Tuning an antibody against an acyl-CoA thioesterase

The target is a YbgC/FadM family acyl-CoA thioesterase: MSQKENFSYSIRVRYSEIDGQKIVFNAHYSTYIDIATTEYFRHVLGDRLQQLADDHSFDPVLRKITLEFIKPAKLDDVLDVFCRVTKLGKSSFELNHEIMRNDELLLKAEVVQVNYNMKSGRAQVIPRKIKDALSHFEKLDLSSF

The starting binder is an antibody Fv: VH: QVQLQESGPGLVKPSETLSLTCTVSGFSISSNDWHWVRQAPGKGLEWLGVIDVGGFTEYNTPFTSRLTISVDTSKNQFSLKLSSVTAADTAVYYCAREGGHPFDHWGQGTLVTVSS VL: EIVLTQSPDFQSVTPKEKVTITCRASQSVDNYLHWYQQKPDQSPKLLIKHVSESASGIPSRFSGSGSGTDFTLTINSLEAEDAATYYCQQTYELSDTFGQGTKLEIK

In silico complex, binder last:
Amino acid sequence: MSQKENFSYSIRVRYSEIDGQKIVFNAHYSTYIDIATTEYFRHVLGDRLQQLADDHSFDPVLRKITLEFIKPAKLDDVLDVFCRVTKLGKSSFELNHEIMRNDELLLKAEVVQVNYNMKSGRAQVIPRKIKDALSHFEKLDLSSF
Amino acid sequence: QVQLQESGPGLVKPSETLSLTCTVSGFSISSNDWHWVRQAPGKGLEWLGVIDVGGFTEYNTPFTSRLTISVDTSKNQFSLKLSSVTAADTAVYYCAREGGHPFDHWGQGTLVTVSS
Amino acid sequence: EIVLTQSPDFQSVTPKEKVTITCRASQSVDNYLHWYQQKPDQSPKLLIKHVSESASGIPSRFSGSGSGTDFTLTINSLEAEDAATYYCQQTYELSDTFGQGTKLEIK
């Protein structure tokens, strides 16, 4: 099977996101990434996402985000925000993002998220069913995890 | 294939810090979760802790104040530091890989003796 | 903390016999229960993962069963090379635990 199928989510830049230099203020790129990540999990996990959130067994939070700003986005740009899981660990996982305007790369990101348990206030294991779904979608070698 | 090798001093004085390094070959350390396990002479396996792909650590409860696990991706190594050791810390120390399976690869083990 | 209690601690066995080793968890560990074999002066070796799935290269005489809190490792026709110590492990919580071990010796 080809591993070239990429998930992306399109976002139109709004007036309120523009700074005094008439480009998107850097903090809003984190919001675009968060929106795309939510839609990515909705796409891959479907109805399981709501069930897992309700029982607190999969509730990831951001641990680290690294942004590389390549070219600025501007008002009314339509951004394709790409999202893929690249590594799956016991409680944490890594995602890569690219933000594209048509075929032009504007930003790269690397993200670490941790599955957090709200009741215990501590990290928790990623459920096997979630790891299996993400590994299948991303075509990751399960023996490497 | 994947190989793990523990290294470090075989003798440590009481009250000092035990430091071990696990060198990983045949695989990138940044792609898996890495564990330390020890076994006192004639005793069972004792899990010490893990560092996962995202750098998150979890330690066995008795060790939370004394144990640090860290990773050096540039050297493809991960390390254990156990402070304030006593004779009760004398054991064979193993590093292990966790992937899509429990612990599918283990180091050979290294004996660390805590003695005056 | 999840405590795993194995039984028996020690068993002297005759080749070709069926051997069972049990592991009881202090609370449910779902299917996150695994078995290891450790021969003298060697590192542990994964036998069974997720209760009943054989690891790569493990002889078919080894099988696992159980669920929740009660688990069993079975060796259906013991061979001399199976003399070793066997450990169960839970990975249900981030803090893993091992059972105390079961030593098998050949009569």
């Amino acid at each position: 099977m080809s591993q070239k199928e990429n998930f992306s989510y399109s976002i139109r830049v709004r007036y309120s996101e523009i700074d005094g230099q008439k480009i998107v203020f850097n903090a809003h790129y984190s919001t675009y990434i968060d929106i795309a990540t939510t839609e990515y999990f909705r796409h891959v996990l479907g109805d399981r996402l709501q069930q897992l959130a309700d029982d607190h067994s999969f509730d990831p939070v951001l641990r680290k985000i690294t942004l590389e700003f390549i070219k600025p986005a501007k008002l009314d740009d339509v951004l394709d925000v790409f999202c893929r899981v690249t590594k799956l660990g016991k409680s944490s996982f890594e995602l890569n993002h690219e933000i594209m305007r048509n075929d032009e790369l504007l930003l790269k990101a690397e993200v670490v998220q941790v599955n957090y348990n709200m009741k215990s206030g501590r990290a928790q294991v990623i459920p096997r069913k979630i790891k299996d779904a993400l590994s299948h979608f991303e075509k990751l070698d399960l023996s490497s995890f | 294939q994947v190989q793990l090798q523990e290294s470090g001093p075989g003798l440590v004085k009481p009250s000092e810090t035990l430091s071990l390094t696990c060198t990983v070959s045949g695989f990138s350390i940044s792609s898996n979760d890495w564990h330390w396990v020890r076994q006192a002479p004639g005793k069972g396996l004792e899990w010490l802790g893990v560092i996962d792909v995202g750098g998150f650590t979890e330690y066995n409860t008795p060790f939370t104040s004394r144990l640090t696990i860290s990773v050096d991706t540039s050297k493809n190594q991960f390390s254990l530091k156990l402070s304030s050791v006593t004779a009760a810390d004398t054991a064979v120390y193993y590093c292990a890989r966790e992937g899509g399976h429990p612990f599918d690869h283990w180091g050979q083990g290294t004996l660390v003796t805590v003695s005056s | 903390e999840i405590v795993l209690t194995q039984s028996p601690d020690f068993q002297s066995v005759t080749p070709k016999e069926k051997v069972t080793i049990t592991c009881r968890a202090s609370q449910s560990v779902d299917n996150y229960l695994h078995w290891y074999q450790q021969k003298p002066d060697q590192s542990p070796k994964l036998l069974i993962k997720h209760v009943s799935e054989s690891a790569s290269g493990i002889p078919s005489r080894f099988s696992g069963s159980g669920s929740g809190t009660d688990f069993t490792l079975t060796i259906n026709s013991l061979e001399a090379e199976d003399a070793a110590t066997y450990y169960c492990q839970q990975t249900y919580e981030l803090s893993d635990t091992f059972g105390q071990g079961t030593k098998l010796e050949i009569k």

The site includes the target's Gly89 to Ser91 loop, strands bearing Arg63, Lys87, Val114 and Arg122, helical Arg128, and a tail running from Leu142 to Phe145. Binder residues carry H: or L: for the heavy or light chain, and target residues have no prefix. Numbering is sequential along each chain.

All structures and binding changes here are computed by a model, not measured. Each trial builds on, and is compared with, the best design so far.

Is binding lost with H:Val53 to Leu? This CDR-H2 valine rests against Leu88 and Gly89.

Prediction: No, it's preserved. Leucine touches Gly89, Ser92 and Phe93, but its neighbors lose hydrogen bonds to Ser91 and Ser92, which may cancel any benefit. The starting design stays.

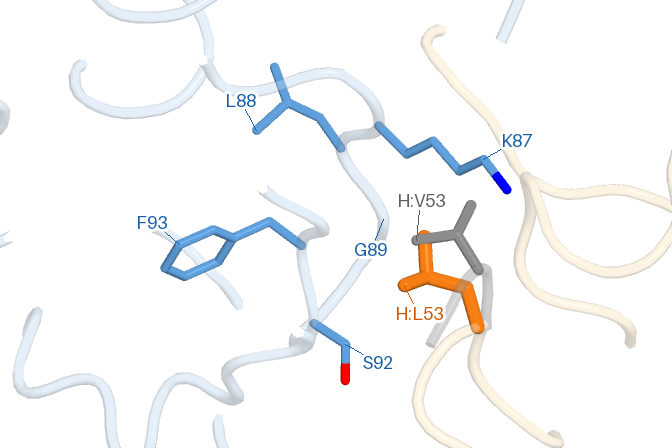
H:Val53 to Leu near Leu88, Gly89, Ser92 and Phe93, with the old side chain gray, the new one orange and target residues blue. Dashes in these pictures mark polar contacts in a single prediction; the text goes by what most predictions agree on, which may be fewer bonds.

Is binding worse or better with H:Glu98 to Gly? This CDR-H3 glutamate forms a salt bridge with Lys90.

Prediction: Neither; about unchanged. The bridge disappears, perhaps offset by new backbone hydrogen bonds from H:Gly99 to Lys131 and L:Leu94 to Lys90. Glutamate is retained.

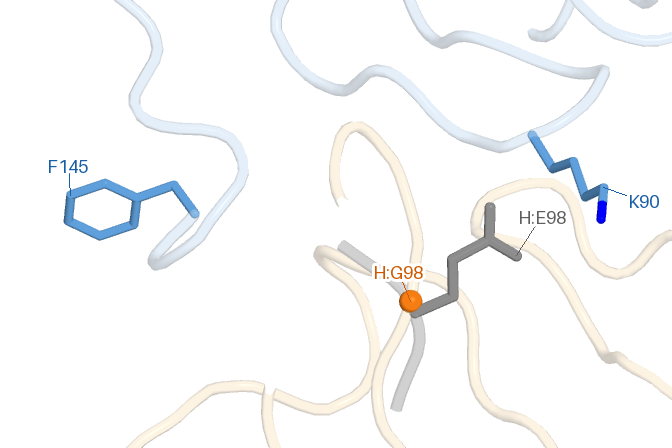
H:Glu98 to Gly, with Lys90 and Phe145.

Does the binder gain or lose affinity with H:Ser30 to Lys and H:Gly100 to Lys? The CDR-H1 serine hydrogen-bonds to Lys87, and the CDR-H3 glycine pairs backbones with Leu142.

Prediction: Neither; affinity is much the same. Those bonds vanish, though H:Lys100 lies against Leu142 and Ser143, possibly compensating. Neither substitution is kept.

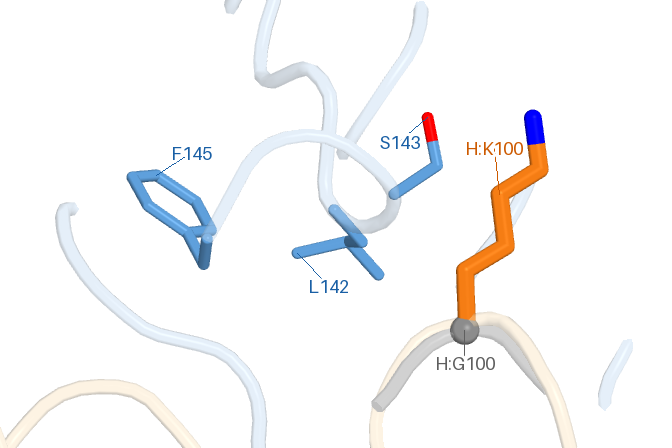
H:Gly100 to Lys, with Leu142, Ser143 and Phe145.

Does H:Glu98 to Met, again replacing a salt-bridge partner of Lys90, weaken the interaction?

Prediction: Yes, it does, and no reliable bound arrangement emerges. Since glycine is tolerated here, lost charge alone is an unlikely cause. A long nonpolar side chain may sit poorly beside the lysine's charged tip.

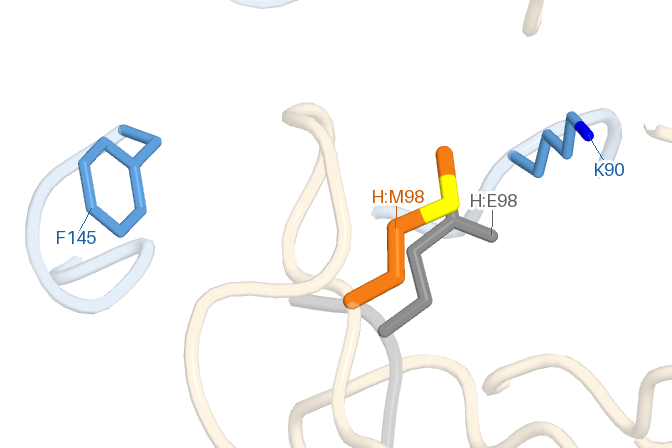
H:Glu98 to Met, with Lys90 and Phe145.

Is the effect of L:Tyr32 to Glu and L:Asp96 to Glu on affinity positive, negative or null? The CDR-L1 tyrosine leans on Arg128 and hydrogen-bonds to its backbone, while the CDR-L3 aspartate bridges to Lys90.

Prediction: Positive, and both carry forward. L:Glu32 forms a salt bridge with Arg128. L:Glu96, a carbon longer than aspartate, keeps its bridge and also presses against Lys90. Better charge matching, longer reach or both could be responsible.

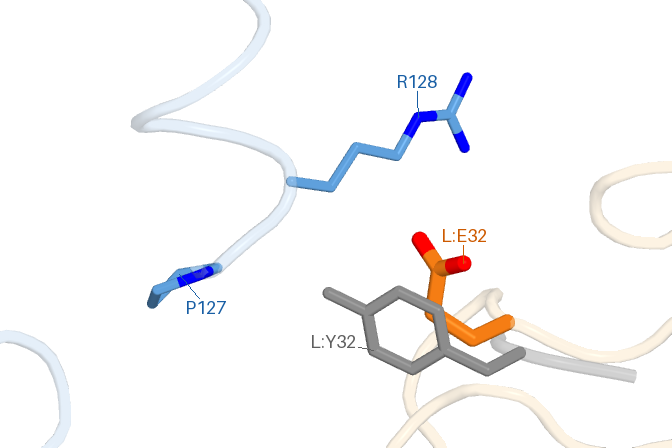
L:Tyr32 to Glu, with Pro127 and Arg128.

Is H:Tyr59 to Phe likely to strengthen binding? This CDR-H2 tyrosine hydrogen-bonds to Arg122 through its backbone.

Prediction: No, probably neutral. Phenylalanine only grazes Arg122, suggesting that neither the lost bond nor the hydroxyl contributes much. Tyrosine stays.

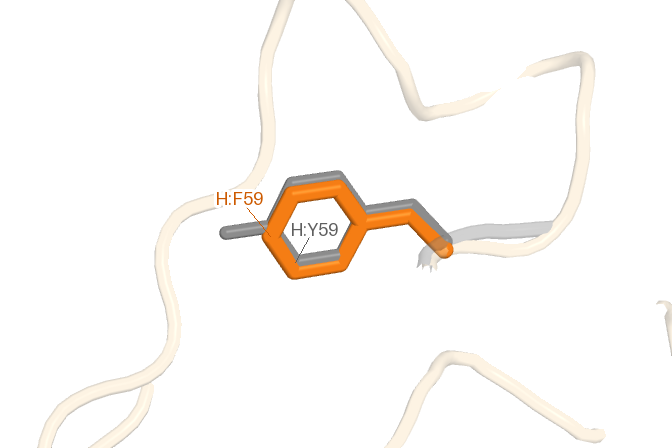
H:Tyr59 to Phe, with no target residue near enough to draw.

Is binding lost with H:Asn32 to Asp and H:Glu58 to Arg? The CDR-H1 asparagine brushes Leu142, and the CDR-H2 glutamate makes a salt bridge with Arg122.

Prediction: Yes, binding declines. H:Arg58 hydrogen-bonds to the Ala123 backbone but puts a positive charge beside Arg122. Repulsion is the likely problem, although H:Asp32, which just reaches Ser144, may share the blame.

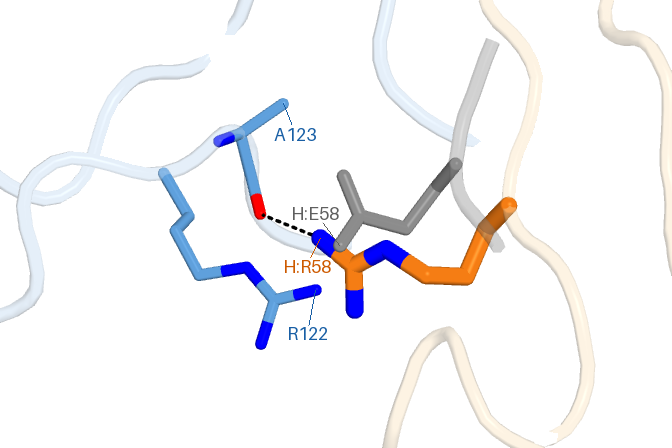
H:Glu58 to Arg, with Arg122 and Ala123.

Is binding worse or better with H:Ser31 to Met and H:Gly100 to Asn? The CDR-H1 serine skims Lys87, and the glycine now only brushes Leu142 and Ser143.

Prediction: Neither; about unchanged. Methionine settles against Lys87 and asparagine against Leu142, but H:Ser30 loses a backbone bond and H:Asp52 loses packing. The trade appears even, and neither substitution is kept.

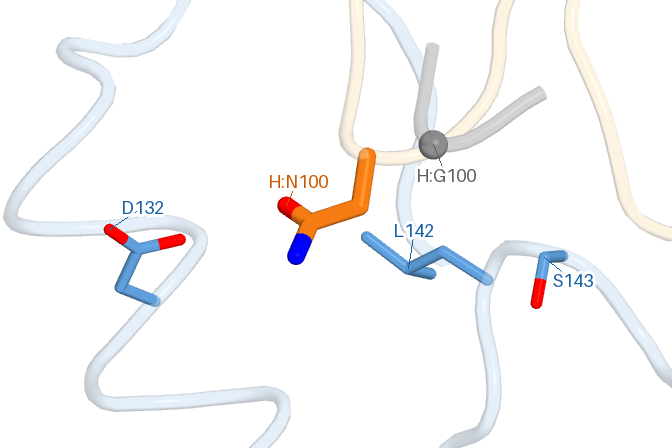
H:Gly100 to Asn, with Asp132, Leu142 and Ser143.

Does the binder gain or lose affinity with H:Gly55 to Ile and L:Tyr92 to Leu? The CDR-H2 glycine lightly contacts Arg63 and Ser92, as the CDR-L3 tyrosine does Val125.

Prediction: It loses affinity. Isoleucine meets Glu94 and Val112, and leucine pairs backbones with Val125, but the binder shifts and H:Asp33 loses its hold on Gly89 and Lys90. Bulk replacing glycine could drive that shift, though neither substitution is tested alone.

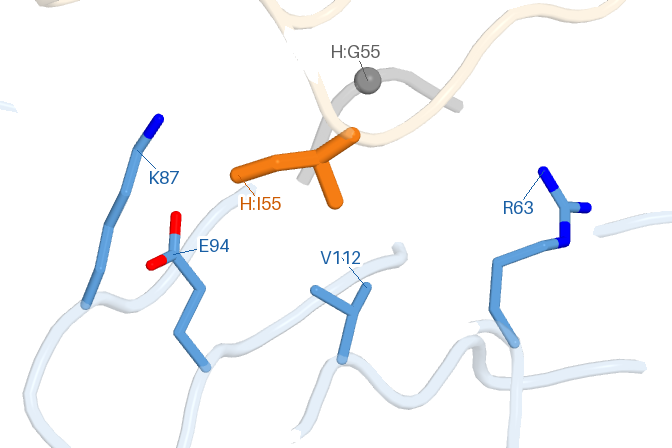
H:Gly55 to Ile, with Arg63, Lys87, Glu94 and Val112.

Do H:Phe27 to Val and H:Asp33 to Trp, both in CDR-H1, weaken the interaction? The phenylalanine lies against Phe145. The aspartate nestles against Gly89 and Lys90, hydrogen-bonding to the lysine's backbone.

Prediction: Yes, severely, and the model cannot place the binder with confidence. Tryptophan may be too large to fit against the loop, while valine may give up useful aromatic packing.

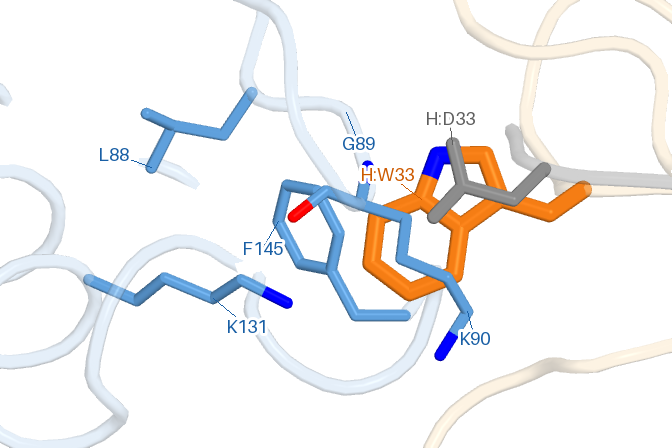
H:Asp33 to Trp, with Leu88, Gly89, Lys90, Lys131 and Phe145.

Is the effect of H:Gly99 to Gln on affinity positive, negative or null? This CDR-H3 glycine makes only glancing contact with Leu142 and Ser143.

Prediction: Strongly negative. Glutamine hydrogen-bonds to the Ser143 backbone and rests on Ser143 and Phe145, so the contacts do not explain the drop. The binder's loop may need glycine's flexibility or small size.

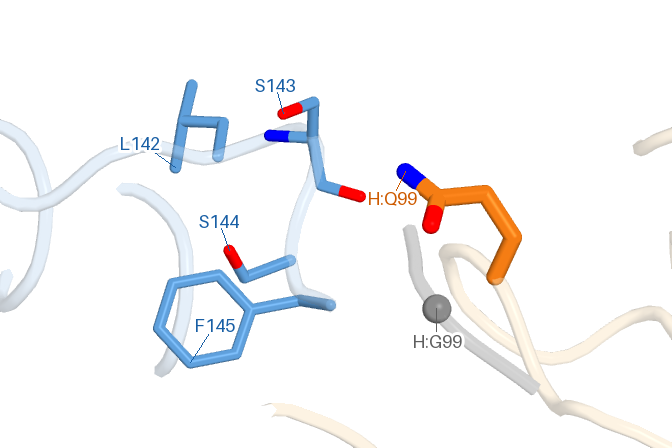
H:Gly99 to Gln beside Leu142 through Phe145, with the old binder overlaid on the new pose.

Are H:Glu98 to Asp and L:Thr91 to Ser likely to strengthen binding? The glutamate lies along Lys90 and bridges to it, while the CDR-L3 threonine grazes Lys90 and Val125.

Prediction: No, they probably weaken it. Serine keeps the light contacts, and aspartate keeps the bridge without the packing. L:Glu32 also loses its bridge to Arg128, so the cost may be partly indirect.

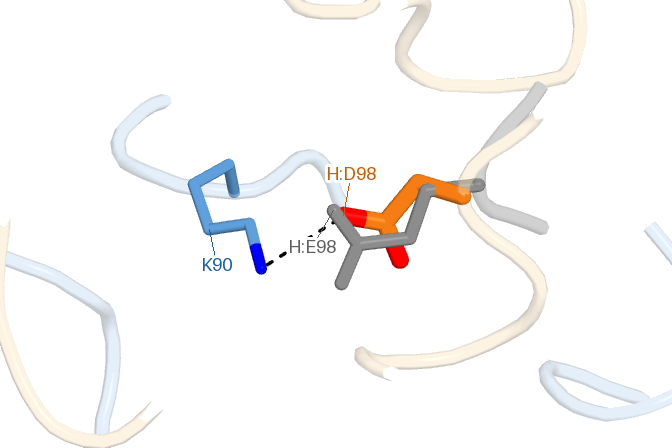
H:Glu98 to Asp, with Lys90.

Is binding lost with H:Phe56 to Val? This CDR-H2 ring sits against Arg63, Val114 and Ala123.

Prediction: No, it's gained, and valine carries forward. It keeps Arg63 and Val114 and touches Ser92 in place of Ala123. A compact, branched side chain probably fits this strand surface better than a broad ring.

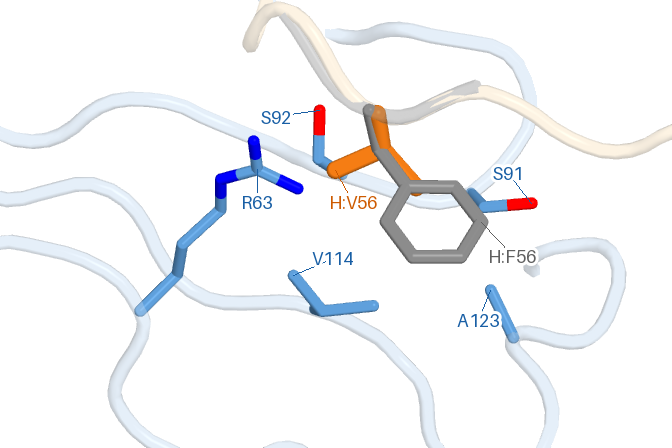
H:Phe56 to Val, with Arg63, Ser92, Val114 and Ala123.

Is binding worse or better with H:Gly100 to Asn alone? In the best design so far, the glycine again pairs backbones with Leu142.

Prediction: Neither; about unchanged. Asparagine exchanges that hydrogen bond for contact with Ser143, suggesting a forgiving position. Glycine stays.

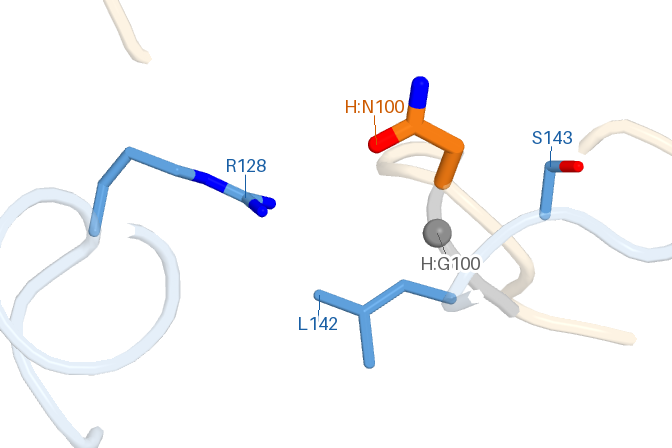
H:Gly100 to Asn, with Arg128, Leu142 and Ser143.

Does the binder gain or lose affinity with H:Ser31 to Asn and L:Asn31 to Asp? The serine just reaches Lys87, and the CDR-L1 asparagine skims Arg128.

Prediction: It gains affinity, and both carry forward. L:Asp31 adds a salt bridge to Arg128, while H:Asn31 only brushes Lys87 and Leu88. Elsewhere, H:Arg97 gains a hydrogen bond to the Ser143 backbone. The new charge pair is a plausible cause, but its effect is not isolated.

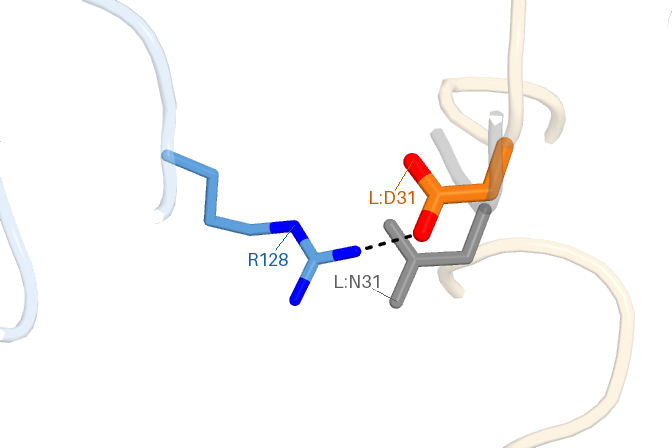
L:Asn31 to Asp, with Arg128.

Do H:Val56 to Leu and L:Glu96 to Leu weaken the interaction? The valine contacts Arg63 and Val114, and the glutamate lies against Lys90 in a salt bridge.

Prediction: Yes, they do. H:Leu56 keeps only Val114, L:Leu96 finds no lasting contact, and Arg128 swaps its bridge with L:Glu32 for one with L:Glu53. As with H:Met98, a nonpolar group replacing an acid near Lys90 may be costly, though the lost Arg63 contact could matter too.

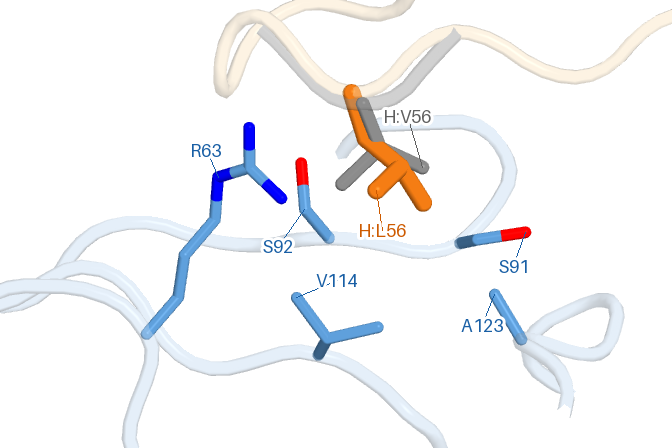
H:Val56 to Leu, with Arg63, Ser92, Val114 and Ala123.

Is the effect of H:Val56 to Phe and L:Glu93 to Ile on affinity positive, negative or null? The valine rests on Arg63 and Val114, while the CDR-L3 glutamate grazes Lys90 and Val125.

Prediction: Negative. The restored ring meets Ser91 and Ala123 instead, and isoleucine only brushes Val125. This agrees with the earlier preference for valine, although removing an acid near Lys90 may contribute.

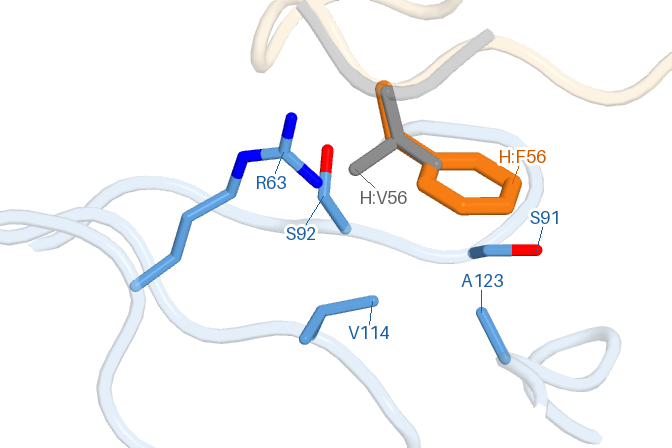
H:Val56 to Phe, with Arg63, Ser91, Val114 and Ala123.

The best design overall combines H:Ser31 to Asn, H:Phe56 to Val, L:Asn31 to Asp, L:Tyr32 to Glu and L:Asp96 to Glu. It is predicted to bind far better than the start, with a confidently modelled interface.

Its sequence is: VH: QVQLQESGPGLVKPSETLSLTCTVSGFSISNNDWHWVRQAPGKGLEWLGVIDVGGVTEYNTPFTSRLTISVDTSKNQFSLKLSSVTAADTAVYYCAREGGHPFDHWGQGTLVTVSS VL: EIVLTQSPDFQSVTPKEKVTITCRASQSVDDELHWYQQKPDQSPKLLIKHVSESASGIPSRFSGSGSGTDFTLTINSLEAEDAATYYCQQTYELSETFGQGTKLEIK

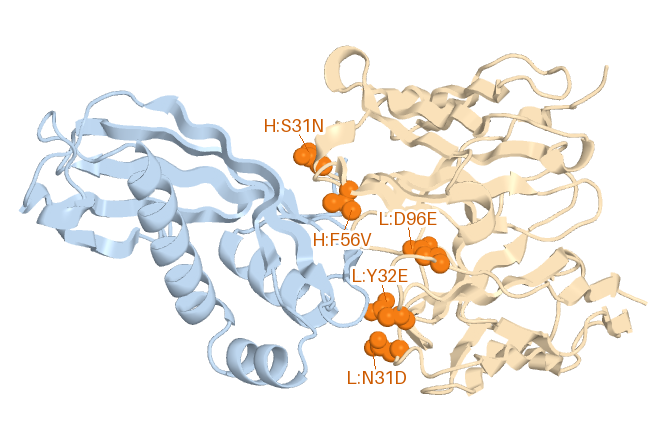
The final complex, with the target pale blue, the binder pale orange and the changed side chains as orange spheres.

For this target, the predictions favor acids facing its basic residues: L:Asp31 and L:Glu32 at Arg128, H:Glu98 and L:Glu96 at Lys90, and H:Glu58 at Arg122. Short polar side chains at H:Asp33 and H:Asp52 hydrogen-bond along Lys90 to Ser92. Nonpolar contact comes from H:Phe27 on Phe145, L:Leu94 on Ala123 and Val125, and a compact H:Val56 on Arg63 and Val114, the only gain traced to a single substitution.

The predictions favor keeping H:Gly99 and avoiding long nonpolar replacements for the acids around Lys90. Paired substitutions also argue, less certainly, against bulk at H:Asp33 or H:Gly55 and against positive charge facing Arg122. H:Val53 and H:Gly100 tolerate the changes tried without benefit. In these models, matching charge and size counts for more than simply adding contacts.